Biochemist: The target is a Csu type fimbrial protein from Acinetobacter, with this sequence: MKTSNAKFFNKLAFVATVALVTGTGISAQAAGTQSATMSLSTQVVANCTISADTLTVSGYDPIVAHKTAHFDQKSNVNVTCTNGSPVTITLNDGQNDGRQLKFGNDKYLDYELYSNDTRTAVWGNTDLTGVETTGTGLAQEFPVYMRVPAGQNVPAGTYTDVVTAVVTF

The starting design is a 67-residue minibinder: MNARKRMIEFRKEYIKLLEEFNKKMKKLKGKDDKKMEELAKEYLKKFEEYWEKFQELIEERNEENEK

Folding the sequences together gives this model.
């Protein structure tokens, strides 16, 4: 009888092991939720694009049409700058020692470029004479008002210059 | 010095005058409207004198081109 009881106790130890396995099965319940935070960051860089329309003087007539009347034309500078960026747009003095159009080797026609339609604000090559604006993230068009003063007695020809537009941001 | 060279130098003087004006106006903006008006009146006279002189230089260059 004692030997049978010893074997019975060994089977009860096995049952206790099964109960521990059952206990671990209960701990596998999915009723819990855990969370963590992830901090994300990025930088938006300031940048600009710039383009300028071509101007060619055609039809300046110092004998009749522009003897006493200025030859006025208009072009545009176009910029696209990052929204909220402060920018300054400047126009250089051209390639002929200042605002002069050239034909051939030695023929010059004076002109000037302005930021306003009344042609009183020279659009220059410095921060103090440039056009200041704030980027919008969209294309912005800035008129360039050109004047060739009346009464310039110059030979017939095609007069040209190259002006560089610079956006500083 | 020929008229073209004088026109180039005269434009440099004009640009300095315009920069001086714009610098002074920036300091006054939103602070003193009476001083801004007085400054504008002073410099308008100087700009008008520039354009008169510039027209004289055009005439001088025209005379040079006729020779």
């Amino acid at each position: 009888m004692k030997t049978s009881n010893a074997k019975f106790f060994n089977k009860l130890a096995f049952v206790a092991t099964v109960a521990l396995v059952t206990g671990t099965g209960i701990s596998a319940q999915a009723a819990g939720t855990q969370s963590a935070t992830m901090s994300l960051s990025t930088q938006v860089v300031a940048n600009c694009t710039i383009s300028a329309d071509t101007l060619t003087v055609s039809g300046y007539d110092p004998i009749v049409a522009h003897k006493t009347a200025h030859f006025d034309q208009k072009s545009n500078v176009n910029v696209t700058c990052t929204n909220g960026s402060p920018v300054t747009i400047t126009l250089n003095d051209g390639q002929n020692d200042g605002r002069q159009l050239k034909f051939g080797n030695d023929k010059y026609l004076d002109y000037e470029l302005y930021s306003n339609d009344t042609r009183t604000a020279v659009w220059g090559n410095t921060d103090l004479t440039g056009v200041e604006t704030t980027g919008t993230g969209l294309a912005q068009e800035f008129p360039v008002y050109m004047r060739v003063p009346a009464g310039q007695n110059v030979p017939a020809g095609t007069y040209t210059d190259v002006v560089t537009a610079v956006v500083t941001f | 010095m020929n008229a073209r060279k004088r026109m180039i130098e005269f434009r440099k003087e004009y640009i300095k005058l315009l920069e001086e004006f714009n610098k002074k106006m920036k300091k006054l903006k939103g602070k003193d409207d009476k001083k801004m008006e007085e400054l504008a009146k002073e410099y308008l006279k100087k700009f008008e004198e520039y354009w008169e002189k510039f027209q004289e230089l055009i005439e001088e260059r025209n005379e040079e081109n006729e020779k």

Structural biologist: Every structure and every effect on binding here is a computed prediction, with nothing measured.

Biochemist: The first trial is W51->E in the binder. What is the predicted effect on binding?

Structural biologist: None. W51, on the binder's second helix, rests against target Y114, while glutamate finds no lasting partner. That aromatic contact seems dispensable here. The starting design remains the baseline, the best so far.

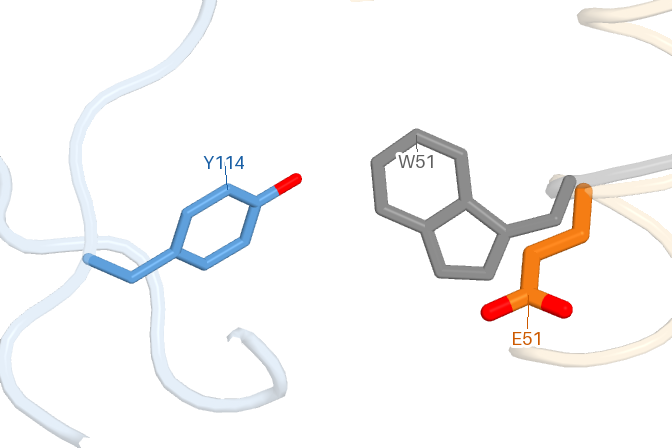
W51->E near target Y114, with the old side chain gray, the new one orange and target residues blue. Only one of the repeated predictions is pictured each time, with dashes for its possible hydrogen bonds; only those that persist from model to model count as bonds in the text.

Biochemist: By your best estimate, do R4->L, L18->M and N62->D together strengthen, weaken or preserve binding?

Structural biologist: They weaken it greatly, by this prediction. On the first helix, binder R4 forms a salt bridge with target D97, hydrogen-bonds to Q100 and the N96 backbone, and lies against Y108. Binder L18 touches target V122 and T129, and binder N62 bonds to the backbone of target G151 and N153. The variant cannot be placed reliably. Losing the polar anchors may be responsible, but no swap is isolated.

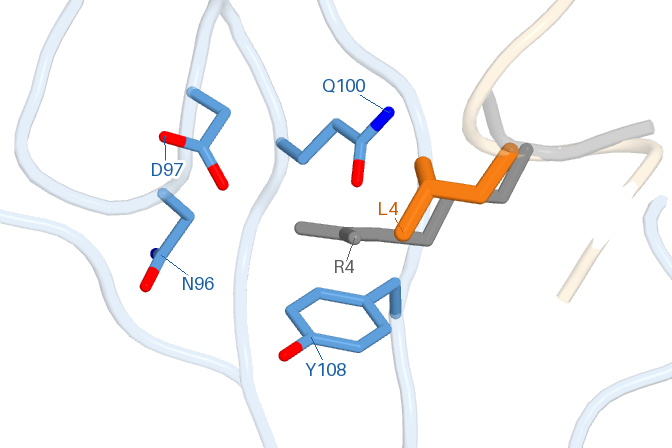
R4->L overlaid on the baseline pose, with target N96, D97, Q100 and Y108.

Biochemist: Compared with the baseline, does R61->K improve binding?

Structural biologist: No, predicted binding is on a par. Lysine keeps the salt bridge to target D110 and trades a hydrogen bond with target Q152 for one with the Y108 backbone, while binder F54 loses touch with D110. Either positive side chain seems to serve, and R61 stays.

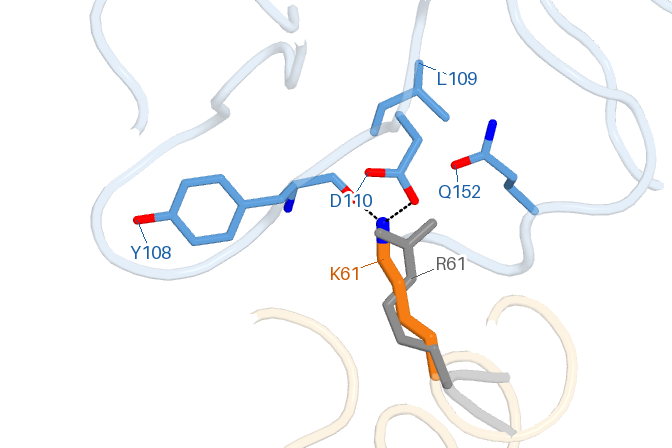
R61->K beside target Y108, D110 and Q152.

Biochemist: After K23->R, I58->Y and R61->K, how well does the design bind?

Structural biologist: Less well than before, the prediction says. Binder position 23 touches target L128 either way. Tyrosine at 58 adds target D110 and P149 to the existing Q152 contact, and K61 behaves as it does alone. Binder M7 and F54 both lose contact with D110. The bulky ring may crowd that acidic site, though the blame could be shared.

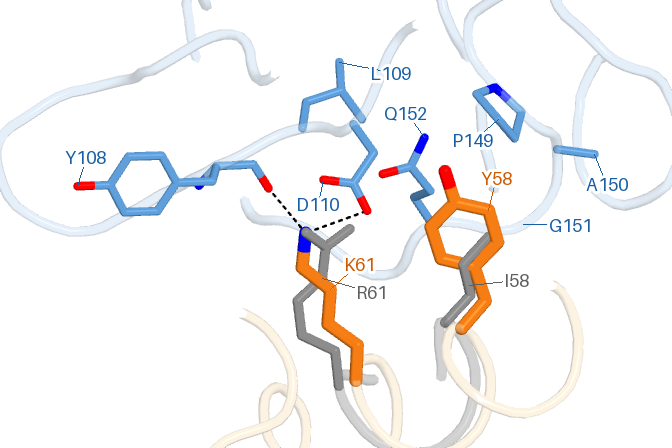
I58->Y and R61->K among target Y108, D110, P149 and Q152.

Biochemist: What happens to affinity when F54->R is introduced?

Structural biologist: Predicted affinity rises. On the second helix, F54 holds a nonpolar ring against target D110 and P149. Arginine forms a salt bridge with D110 instead, which probably suits that carboxylate better. Binder W51 also gains contact with target V122, although binder R61 gives up its own bridge to D110 and binder R4 leaves target Q100. This becomes the baseline.

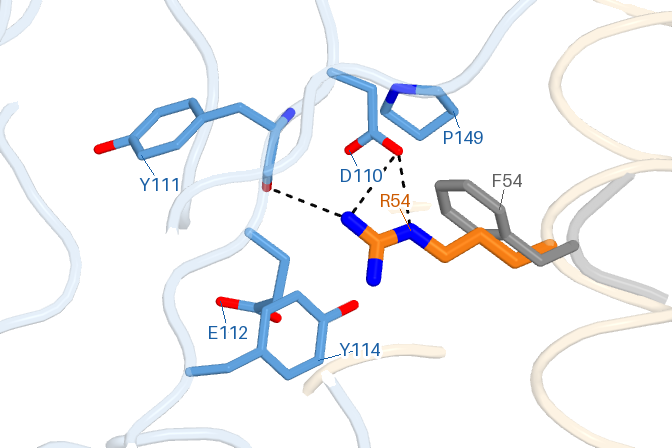
F54->R with target D110, Y111, E112 and P149.

Biochemist: If a variant with I15->Y, N22->A and R61->L were built, would it beat the baseline?

Structural biologist: Probably not; it is predicted to fall far short. Binder I15 only grazes target V122 and T129. Binder N22 hydrogen-bonds to the target's L128 backbone, and binder R61 to its Q152 and Y108 backbone. Alanine and leucine side chains cannot make those bonds, and tyrosine may be too large, but with no dependable placement of the variant, that is inference.

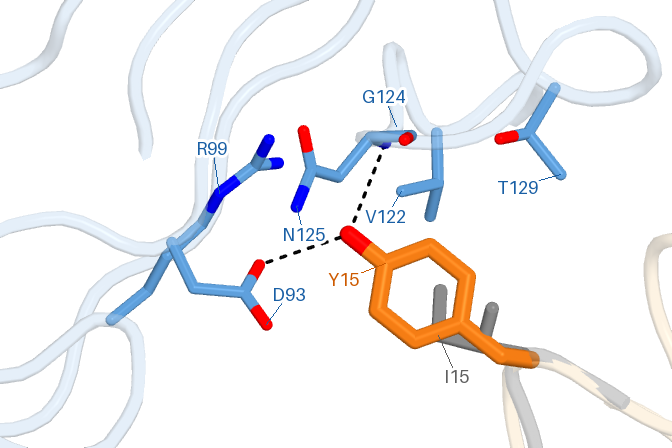
I15->Y near target D93, R99, V122 and T129.

Biochemist: Give me a verdict on the predicted effect of Q55->M.

Structural biologist: None. Glutamine on the second helix just brushes target A150, and methionine brushes P149 and A150. The position seems too peripheral for a greasier side chain to matter, so Q55 stays.

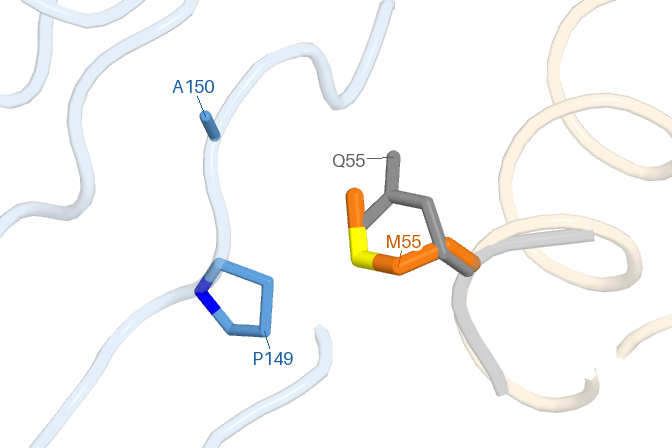
Q55->M beside target P149 and A150.

Biochemist: Would you estimate that L18->Q strengthens, weakens or preserves binding?

Structural biologist: Strengthens, as computed. In this baseline, leucine leans on target T129. Glutamine keeps that contact, adds target A121 and V122, and hydrogen-bonds to the V122 backbone. Nearby, binder Y14 gains a bond to the target's T120 backbone, and binder I15 settles against V122. The first helix appears to fit this loop more closely, and Q18 joins the baseline.

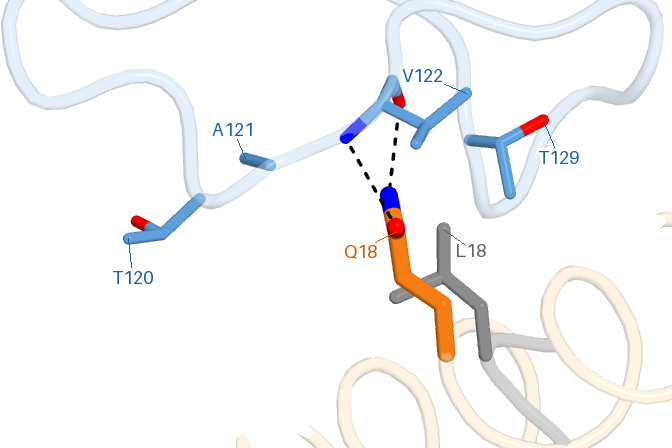
L18->Q with target T120, A121, V122 and T129.

Biochemist: Does the version with M7->I, F10->I and I15->L improve on that baseline?

Structural biologist: Yes, modelled binding improves, and all three are carried forward. Their own contacts hardly explain it: position 7 loosens its contact with target D110, position 10 has no stable partner either way, and position 15 stays on target V122. Elsewhere, binder R11, E19 and F47 gain packing against target E112, T129 and Y114 respectively, while binder Y14 lets go of target T120 and V122. The helices may seat differently, but no single swap can take the credit.

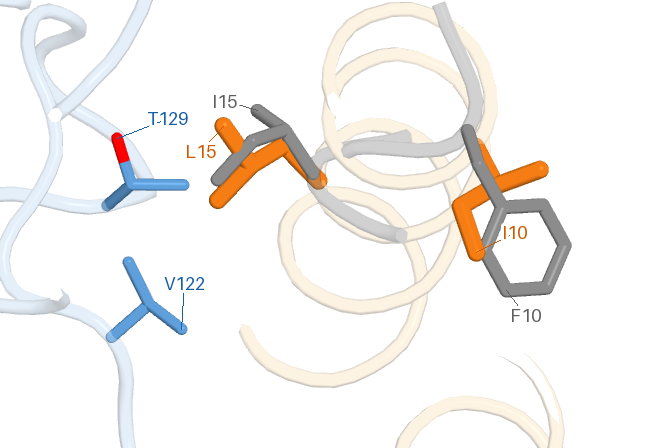
I15->L and F10->I, with target V122 and T129.

Biochemist: After the reverse swap I7->M alone, how well does it bind?

Structural biologist: About as well as before, by prediction. Both side chains only skim target Q100 and D110, and binder R11 shifts its packing from target E112 to G98. This suggests the previous gain does not depend on I7, which nevertheless stays.

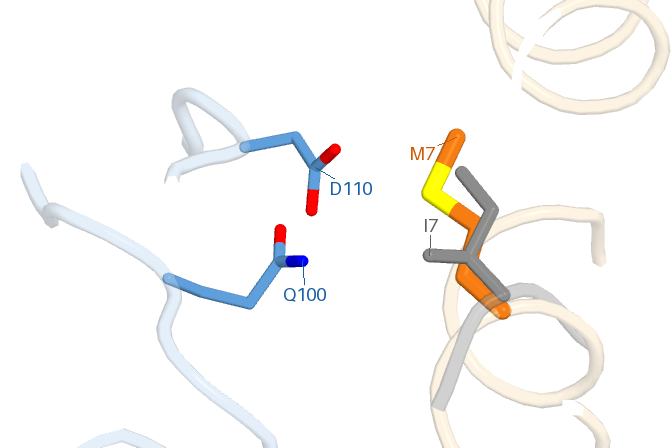
I7->M near target Q100 and D110.

Biochemist: What happens to affinity with L15->I, Q18->M and L44->K?

Structural biologist: Computed affinity falls sharply. Isoleucine at 15 makes only glancing contact with target V122, where leucine sits firmly. Methionine at 18 touches target V122 and T129 but loses A121 and the backbone hydrogen bond. On the second helix, lysine at 44 abandons leucine's contact with target T120. All three loosen the hold on one target loop, so their costs may add up.

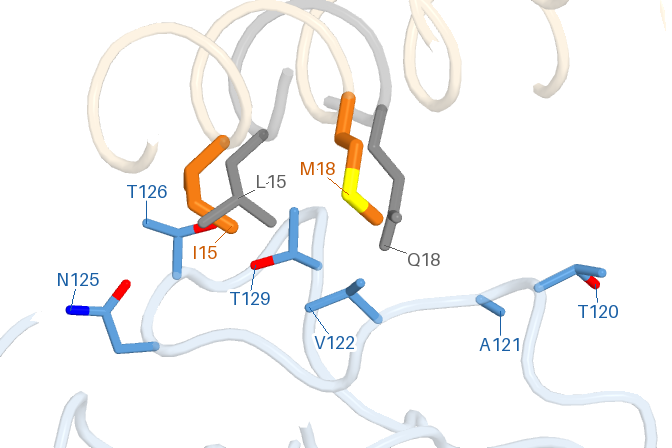
Q18->M and L15->I against target A121, V122, T126 and T129.

Biochemist: Assuming R54->F were built, would it beat the baseline?

Structural biologist: Probably not; it is expected to fall short. By now binder R54 forms salt bridges with both D110 and E112 of the target and bonds to its Y111 backbone. Phenylalanine merely lies against D110 and P149. Binder R4 regains target Q100, apparently without making up the loss. Swaps in both directions thus favor arginine at this acidic patch.

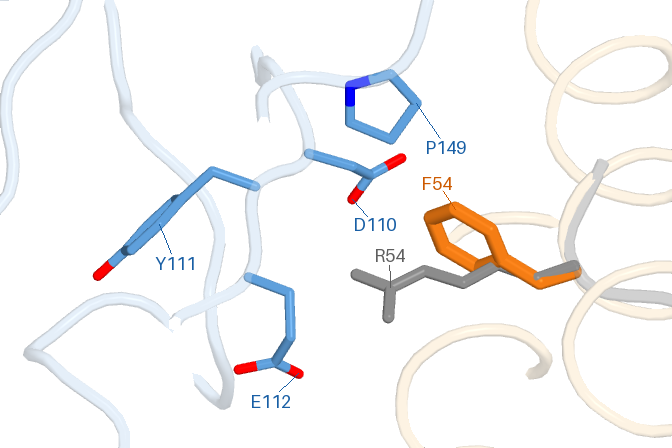
R54->F with target D110, Y111, E112 and P149.

Biochemist: In a word or two, what is the predicted consequence of L15->K?

Structural biologist: Steep decline. Leucine makes a hydrophobic contact with target V122, and the lysine variant has no trustworthy docked position. A likely reason is that a charge is costly to bury against valine.

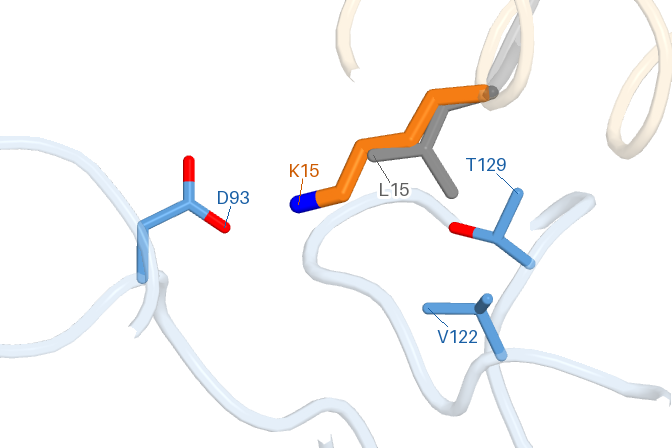
L15->K overlaid on the baseline pose, with target D93, V122 and T129.

Biochemist: What is your estimate for R11->D: stronger, weaker or unchanged?

Structural biologist: Much weaker, as modelled. On the first helix, R11 forms salt bridges with target D93 and E112, despite lying beside the positive target R99. Aspartate loses both and puts a negative charge near E112, and binder R54 loses its E112 bridge too. Attraction seems to give way to repulsion.

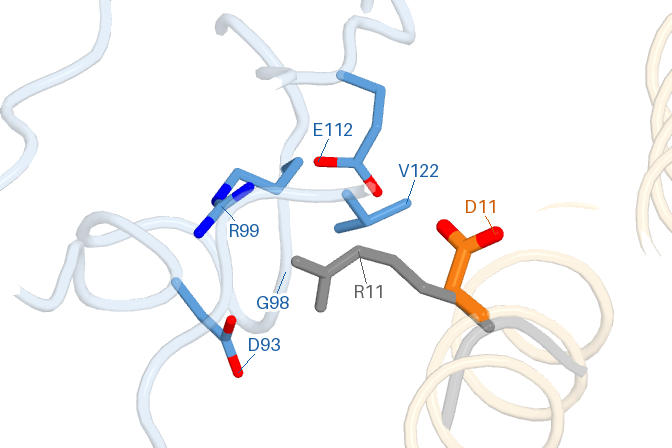
R11->D among target D93, R99 and E112.

Biochemist: Against the baseline, does Q18->Y improve binding?

Structural biologist: No, the two are predicted to be level, and Q18 stays. Tyrosine loses target V122 and its backbone hydrogen bond, but keeps A121 and reaches T129, while binder K26 gains contact with target L128. So that bond looks replaceable. Glutamine and tyrosine both reach A121, unlike leucine or methionine, which may matter more.

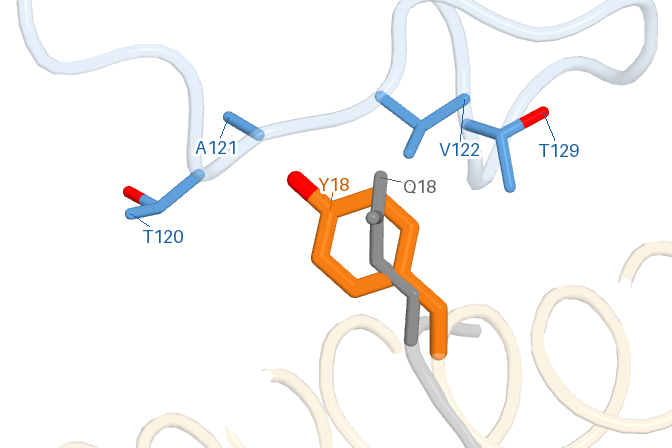
Q18->Y with target A121, V122 and T129.

Biochemist: After I7->W, R61->K and N62->Q, how well does it bind?

Structural biologist: Far less well, according to the prediction. Tryptophan presses on target Q100 and D110, which isoleucine scarcely reaches. K61 bridges to D110 but loses arginine's hydrogen bonds to target Q100 and the Y108 backbone. Q62 keeps the backbone bond to target G151 but loses Q152 and N153. Binder F47 also loses target Y114 and T120, and binder W51 loses target R147. Lysine at 61 is tolerated in the starting design, so I suspect the added bulk at 7 or length at 62.

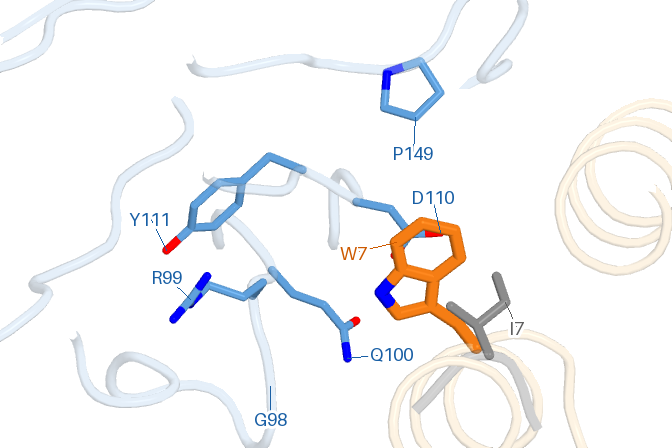
I7->W near target R99, Q100, D110 and Y111.

Biochemist: What does E19->L do to affinity?

Structural biologist: Predicted affinity holds steady. Glutamate hydrogen-bonds to target T126 and touches L128 and T129, whereas leucine keeps only L128. The polar contact may be worth little, or hydrophobic contact may compensate. The baseline keeps E19.

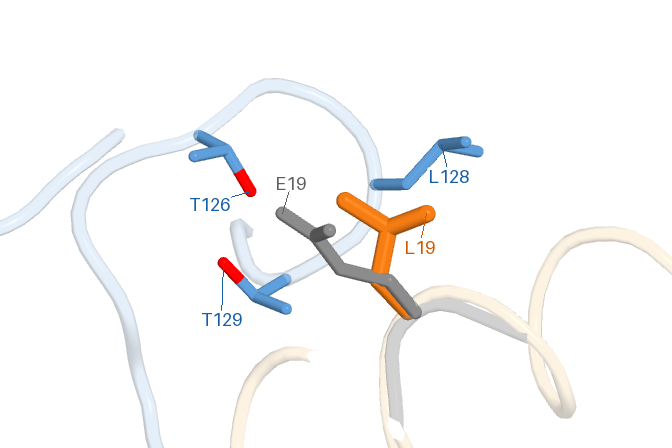
E19->L beside target T126, L128 and T129.

Biochemist: Would a variant with L15->R, R54->K and I58->V beat the baseline?

Structural biologist: Probably not; it is predicted to fall far behind, with no credible arrangement on the target. Arginine puts a charge where binder L15 meets target V122, echoing the lysine trial there. Lysine at 54 may not span target D110, Y111 and E112 as arginine does, and valine at 58 offers less surface to target P149 and Q152. Their shares cannot be separated.

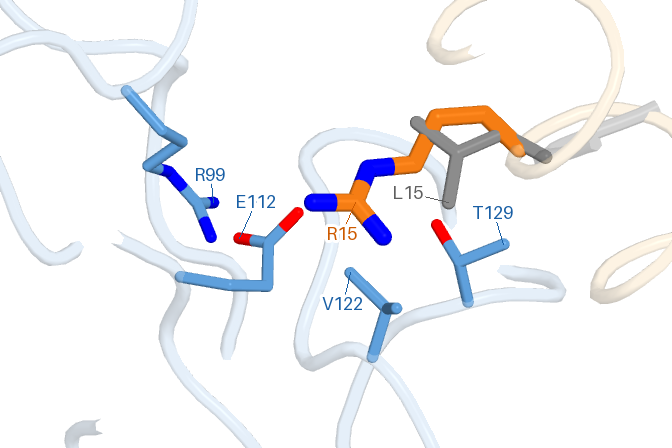
L15->R overlaid on the baseline pose, with target R99, E112, V122 and T129.

Biochemist: What is predicted for I7->M, L15->V and L44->F?

Structural biologist: Decline. Methionine at 7 now rests on target D110, but the shorter valine at 15 hardly reaches target V122, and phenylalanine at 44 loses target T120. Binder F47 and W51 also lose contacts, though W51 picks up target Y114 and binder Y14 regains T120 and V122. Since I7->M alone is neutral, replacing one or both leucines is the likelier cause.

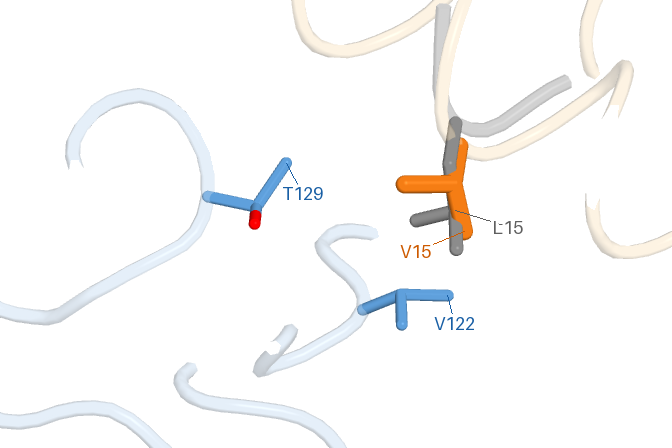
L15->V with target V122 and T129.

Biochemist: Which design comes out best overall?

Structural biologist: The one carrying M7->I, F10->I, I15->L, L18->Q and F54->R. It is predicted to bind far better than the start, with a confidently modelled interface: MNARKRIIEIRKEYLKLQEEFNKKMKKLKGKDDKKMEELAKEYLKKFEEYWEKRQELIEERNEENEK

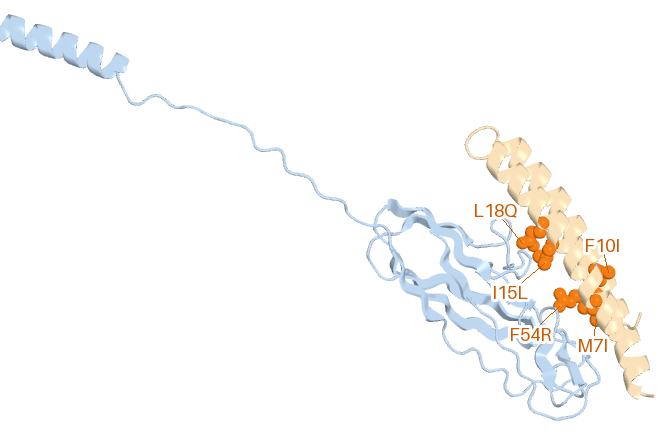
The final complex, with the target pale blue, the binder pale orange and side chains that differ from the start as orange spheres.

Biochemist: So what does this target want from a binder?

Structural biologist: The predictions favor arginines at binder positions 11 and 54, facing the target's acidic D93, D110 and E112. Along the target loop from T120 to T129, they favor leucine at 15 against V122, and glutamine or tyrosine at 18, reaching A121. Binder R4, N22, L44, I58 and N62 look worth keeping for their polar bonds or snug packing, though that evidence comes only from combined swaps. Positions 7, 19, 51, 55 and 61 each tolerate the single swap tried.

The predictions argue against a negative charge at 11, a positive charge at 15 and phenylalanine at 54. More tentatively, they discourage large rings at 7 or 58, which may crowd target D110.